The starting design is an antibody Fv modelled against the strands and a neighbouring helix of a DUF1902 domain-containing protein from Candidatus Zambryskibacteria.

Target sequence: MKNIIHFSVSKEGKFYIASAINFAIITQARTLDDLAKNIQEAVEVHFHGENIKELGFSPKPSILANIELPAHV

Starting design: VH: QVQLQQSGAELVRAGSSVKMSCKASGYSIDKIHLNWVKQRPGQGLEWIGYIYSYKGEISYNEKFKGKTTLTVDRSSSTAYMQLRSLTSEDAAVYFCARGLLYPPGGTPSPLDSWGQGTTLTVSS VL: DIQMTQTTSSLSASLGDRVTISCRASQDIDGMLNWYQQKPDGTVKLLIYYASILQSGVPSRFSGSGSGTDYSLTISNLEHEDIATYFCQQIYGGTATFGGGTKLEIK

This is the structural model for those sequences.
């Protein structure tokens, strides 16, 4: 059972782009706060009307978003 | 993987209306920002608008607002575009296409899956 | 509406060449620029979104670059399957607009 839905986040110009690692979910926002809201909504929409257990997930998986930021070194 | 299958070519009389379809498989149509694009010979591509029925959102290119109506039938997983008051300017190939991003943020998304197109011919 | 200009409407190149297709916006579009390929049979495919992000399944010989008003698509190691018309599209404004297209031919 998968308890965590993973997203990879990068910044492209003025936008943050979030891409799910195990499915075709991509979302974006100008701020991280709005991105978090968009990720949650995108996951909700993706699973709406689906049997999430048959997809290999626990009933209420959490979301982990990894954000790659450039280091100024 | 989303696949979009469009209805066949149409030959329609000027002044009348036409309704073409776009059937989604592999993903529920109501979860798709389903866009429509017009291509006239030699004139490139024009974005018409999108429908997102999960939230009841419809966005039109202002140029096409009086001309077009976008709808979705969730039970058949099919989107429709109706064009009214047809003229020779409406003769084109029409594509449906899925928006890549959710939500699009008030602008159209990149279009990552395209139907095969429906050719519309308008007779006098 | 934001105007997108592809000044080169037709381009001829040889197999194995590196080609660059240009696209200019009438205002700064903040990198919100996509590239599409339309094959001669009419099928359309997304290549690049947000100026430089390669769409899944697209060969790495395609790349995109640019910022502000000036953008380009580069195709390295040109192959016969790359015969197509290439369109840019801005998605910065509330109404998406496309460039006029650049038809690529192999000589």

Binder residues are marked HC (heavy chain) or LC (light chain) and numbered sequentially along each chain; unmarked residues are the target's. The HC CDR3 loop pairs its backbone with I26 and lays HC Y102 against A42 and V45 of the helix. The other heavy-chain loops gather around V45, H46 and H48, while the light chain covers F15 and I17. Every structure here, like every gain or loss in binding, is a computational estimate rather than a measurement.

The first mutant is HC P103L/G105N, in CDR3, where the proline rests on N38 and the glycine grazes Q28. The binder bearing this pair is predicted to stick better than the starting design, and becomes the current lead. HC L103 packs on Q28, HC P104 takes over N38, and HC N105 makes no lasting contact. The loop may now fit both strand and helix better, though neither mutation is tested alone.

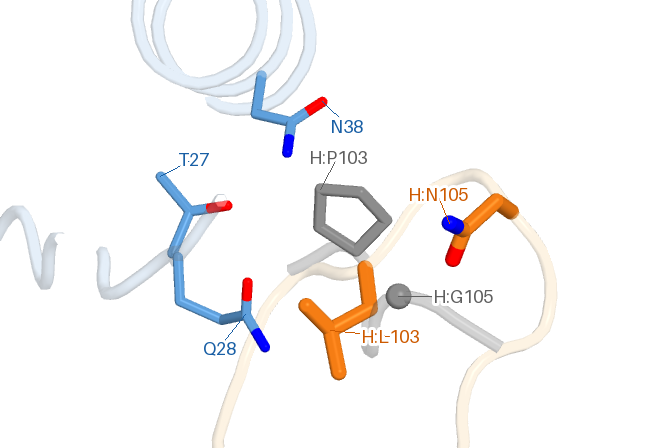
HC P103L/G105N near T27, Q28 and N38, with old side chains gray, new ones orange and target residues blue. Each close-up shows one of several predicted models, with close polar atoms joined by dashes; the text follows the consensus of the predictions, so the two can differ.

In HC H33Y/Y52F/Y54L, the CDR1 histidine has no steady partner, while in CDR2 HC Y52 brushes V45 and HC Y54 lies on V45 and H48. This mutant is modelled to bind more tightly and becomes the current lead. HC F52 settles onto V45, HC L54 keeps both contacts, and HC Y33 remains unengaged. Shedding hydroxyl groups may suit the nonpolar surface of V45.

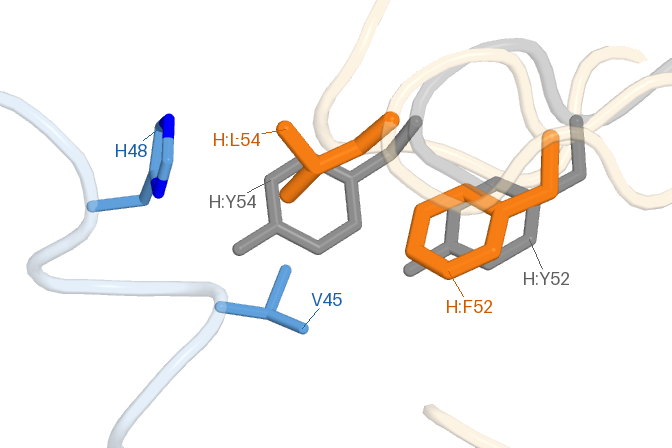
HC Y52F/Y54L beside V45 and H48.

HC F52Y/Y102V with LC Y49G alters a V45 contact, a framework tyrosine skimming I26, and HC Y102, which hydrogen-bonds to I26, T27 and E41 while covering the helix. Introducing them sharply decreases predicted affinity, and the lead stands. No reliable pose emerges, so contacts cannot explain the loss, although valine may be too short to replace the ring.

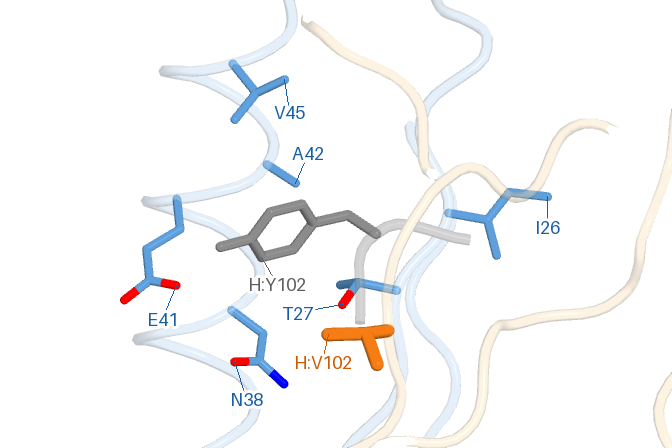
HC Y102V laid onto the lead's pose, among I26, T27, E41, A42 and V45.

HC Y102W with LC Y49T/Y50V changes the same two tyrosines and LC Y50 in CDR2, which lies on F15 and I17 and hydrogen-bonds to Q28. Against the current lead, this set likely loses heavily on predicted binding. HC W102 still reaches E41 and A42 but lacks the tyrosine's hydrogen bonds, and LC V50 touches E12 and I17 but not F15 or Q28. Losing polar anchors at both sites is a plausible cause.

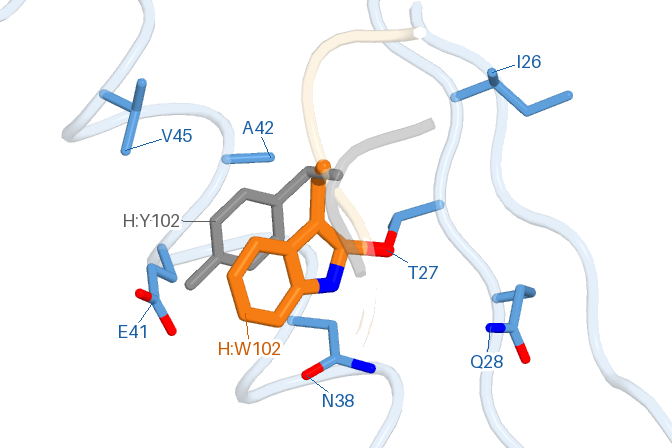
HC Y102W among I26, T27, E41, A42 and V45.

HC L54Y/L101I/L103I with LC I29V replaces leucines lying, respectively, on V45 and H48, on I26 and T27, and on Q28, plus an isoleucine with no stable contact. The change seems to hurt computed binding and is dropped. The replacements keep all those contacts, and HC I101 adds Q28, so the contacts do not account for the decline.

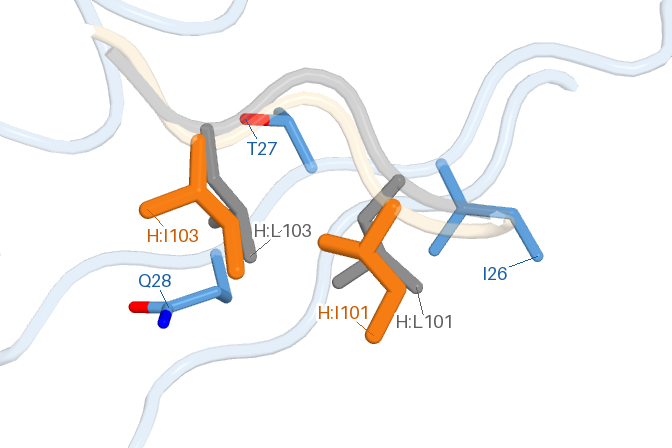
HC L101I/L103I against I26, T27 and Q28.

Next comes HC K31Q/L54F/L100M with LC M32G. HC K31, in CDR1, hydrogen-bonds to the backbone of H46 and H48 and pairs with E50. HC L54 covers V45 and H48, HC L100 meets I26, and LC M32 meets F15. This binder is expected to stick far worse than the current lead. HC F54 and HC M100 preserve their packing, but HC Q31 and LC G32 hardly reach the target. The missing salt bridge, hydrogen bonds and cover for F15 may all contribute.

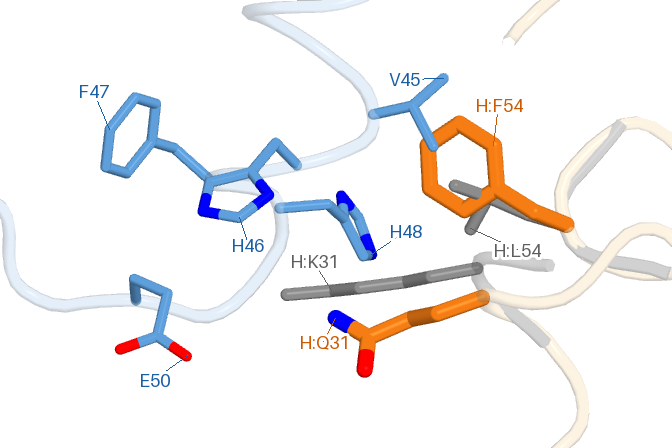
HC K31Q/L54F near V45, H46, H48 and E50.

In HC I32K/N105E/P110I with LC M32V, only the methionine, on F15, starts with a steady contact. The mutant is predicted to bind more tightly, and all four mutations pass into the current lead. HC K32 packs on A24 and hydrogen-bonds to its backbone and to H46. LC V32 still meets F15, while the other two remain unengaged. The long, hydrogen-bonding lysine is an attractive explanation, but its effect is not isolated.

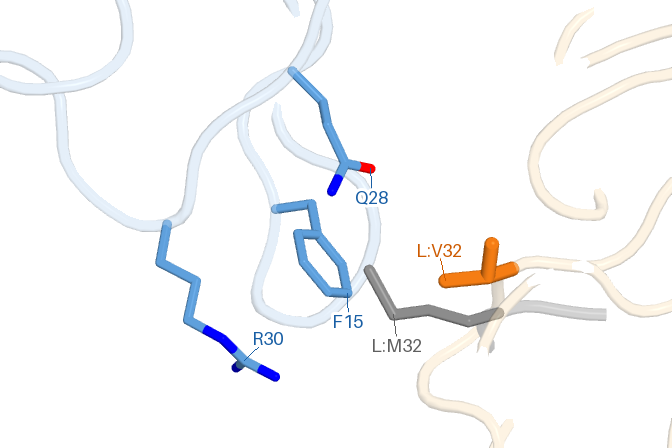
LC M32V beside F15, Q28 and R30.

HC L54Y/L101I/L103I returns on this new background, where the leucines touch H48 and the stretch from I26 to Q28. Introducing it decreases modelled affinity, so the leucines stay. Packing at these sites survives, but HC K55 loses its salt bridge to E41 and LC Y50 releases Q28. Isoleucine branches close to the backbone and may subtly reshape the loop, or the bulkier tyrosine may disturb its neighbours.

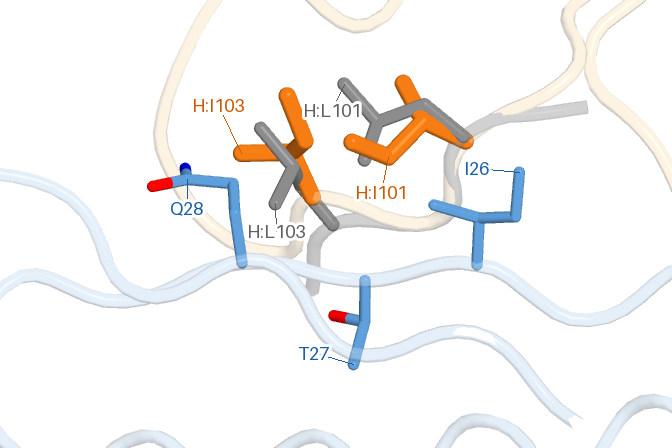
HC L101I/L103I alongside I26, T27 and Q28.

HC K32L/F52Y/L101I changes the lysine bonded to A24 and H46, the ring on V45, and the leucine spanning I26 to Q28. It is predicted to lose to the current lead on binding by a wide margin. HC L32 and HC Y52 only skim the surface, and HC I101 holds just I26. A leucine side chain cannot donate the lysine's hydrogen bonds, which probably explains part of the loss.

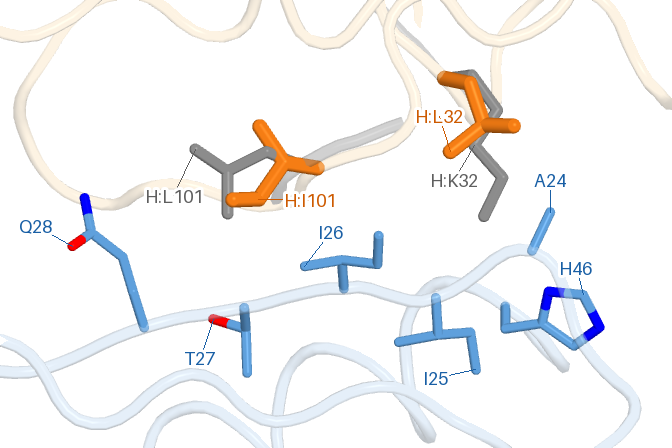
HC K32L/L101I near A24, I26, T27, Q28 and H46.

HC Y102I with LC Y49W revisits the tyrosine bridging strand and helix and the framework tyrosine now resting on I26. The change appears to hurt predicted binding badly. HC I102 keeps the backbone hydrogen bonds but loses E41, LC W49 turns to I17, and HC K32 lets go of A24 and H46. Backbone pairing alone seems insufficient to preserve the surrounding fit.

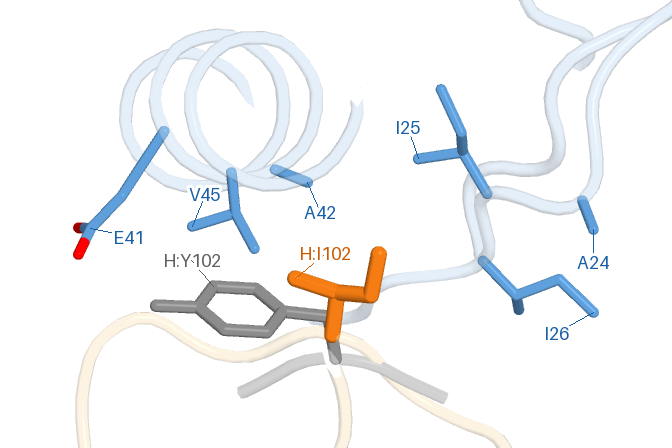
HC Y102I among I25, I26, E41, A42 and V45.

HC K32Q/P104Y with LC Y50K/S52E replaces the lysine at A24 and H46, the proline on N38 and E41, the tyrosine spread over E12, F15, I17 and Q28, and a serine hydrogen-bonded to E12. The resulting binder is computed to stick far worse than the current lead. Its pose is too uncertain to interpret, though a glutamate placed near E12 could be repelled.

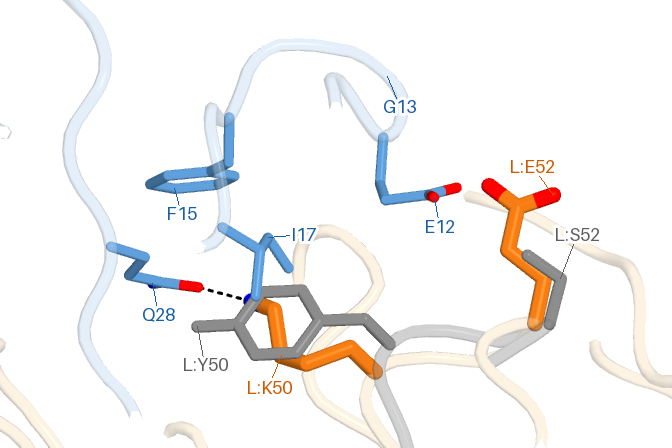
LC Y50K/S52E near E12, F15, I17 and Q28.

HC L101F/P104V with LC D30L/Y92W alters two HC CDR3 contacts with strand and helix, an aspartate salt-bridged to K14 and R30, and a tyrosine at the edge of F15 and R30. This mutant is modelled to bind much more loosely. The pose shifts, both new HC residues make only glancing contact, and the salt bridges of LC D30 and HC K31 disappear. New packing by LC L30 and LC W92 apparently cannot compensate.

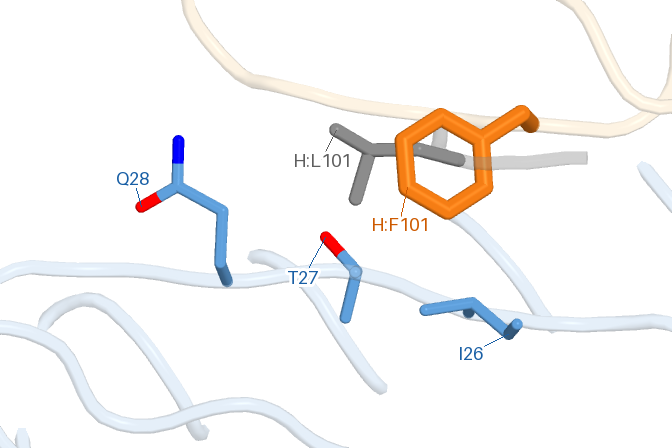
HC L101F beside I26, T27 and Q28.

HC L100E/Y102R puts charges in place of the leucine on A24 and I26 and the tyrosine on the helix. Introducing them greatly decreases predicted affinity. HC E100 still meets I26, but HC R102 merely brushes Q28, and the backbone pairing is gone. This largely nonpolar patch probably offers too little to repay stripping water from charged groups.

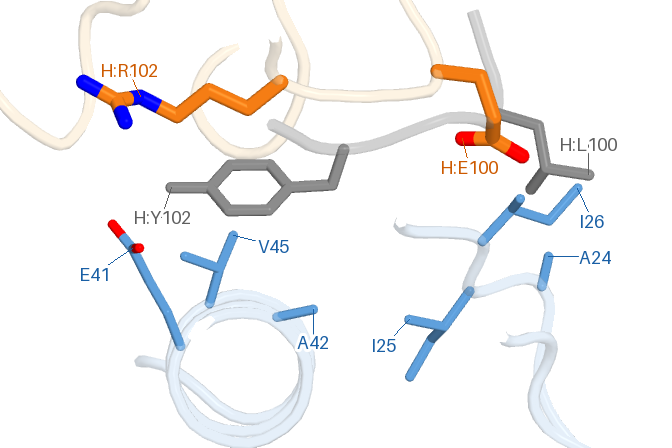
HC L100E/Y102R among A24, I26, E41, A42 and V45.

HC D30A/L54Y/L103I with LC V32Q changes an unengaged aspartate and the residues on H48, Q28 and F15. Against the current lead, it likely loses on computed binding. The replacements retain those contacts, but LC D30 loses its K14 salt bridge, LC Y50 leaves F15, and LC S52 releases E12. A polar glutamine beside F15 may unsettle the light chain, although HC L54Y/L103I also appears in earlier declines.

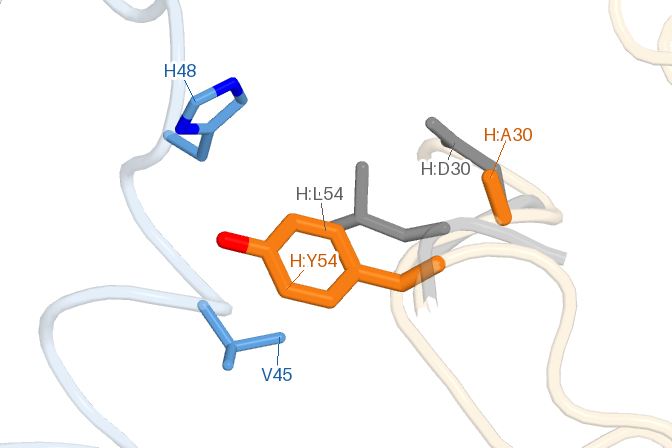
HC D30A/L54Y with V45 and H48.

HC L101W with LC Y50T enlarges the leucine along I26 to Q28 and shrinks the tyrosine over E12, F15, I17 and Q28. The change seems to hurt modelled binding severely. HC W101 gives up I26 and T27, touching I17 and Q28, while LC T50 keeps only I17. Added bulk at one site apparently does not replace the fit lost at both.

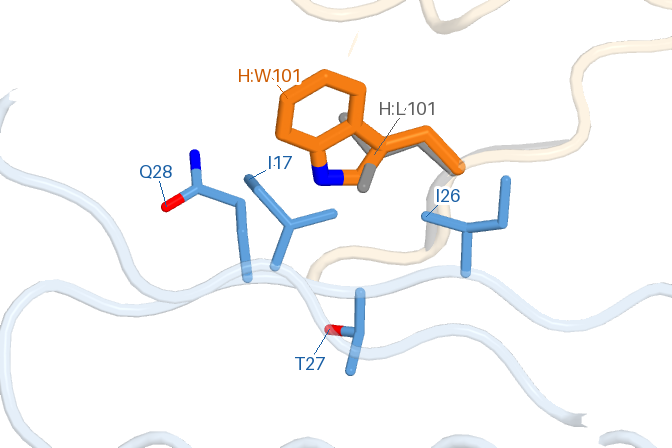
HC L101W near I17, I26, T27 and Q28.

The best design overall carries HC I32K/H33Y/Y52F/Y54L/P103L/G105E/P110I and LC M32V. It is predicted to bind far better than the starting design, with a confidently modelled interface.

Final design: VH: QVQLQQSGAELVRAGSSVKMSCKASGYSIDKKYLNWVKQRPGQGLEWIGYIFSLKGEISYNEKFKGKTTLTVDRSSSTAYMQLRSLTSEDAAVYFCARGLLYLPEGTPSILDSWGQGTTLTVSS VL: DIQMTQTTSSLSASLGDRVTISCRASQDIDGVLNWYQQKPDGTVKLLIYYASILQSGVPSRFSGSGSGTDYSLTISNLEHEDIATYFCQQIYGGTATFGGGTKLEIK

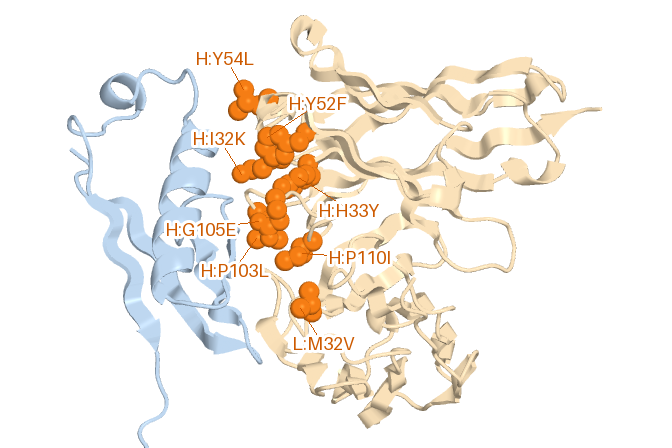
The final complex, with the target pale blue, the binder pale orange and side chains that differ from the start as orange spheres.

Because mutations always come in groups, the preferences of single positions remain inferences. The predictions favor an HC CDR3 that pairs with the backbone of I26, with leucines at HC 100, 101 and 103 along A24 to Q28, and HC Y102 and HC P104 against the helix. Nonpolar HC F52 and HC L54 suit V45 and H48, a compact LC V32 suits F15, and LC Y50 both covers F15 and I17 and hydrogen-bonds to Q28.

Around this core, they favor polar partners: lysines at HC 31, 32 and 55 for E50, H46 and E41, LC D30 for K14 and R30, and LC S52 for E12. They disfavor combinations that replace HC Y102 or LC Y50, put charges at HC 100 and 102, trade the CDR3 leucines for isoleucine or aromatic rings, or remove the HC CDR1 lysines.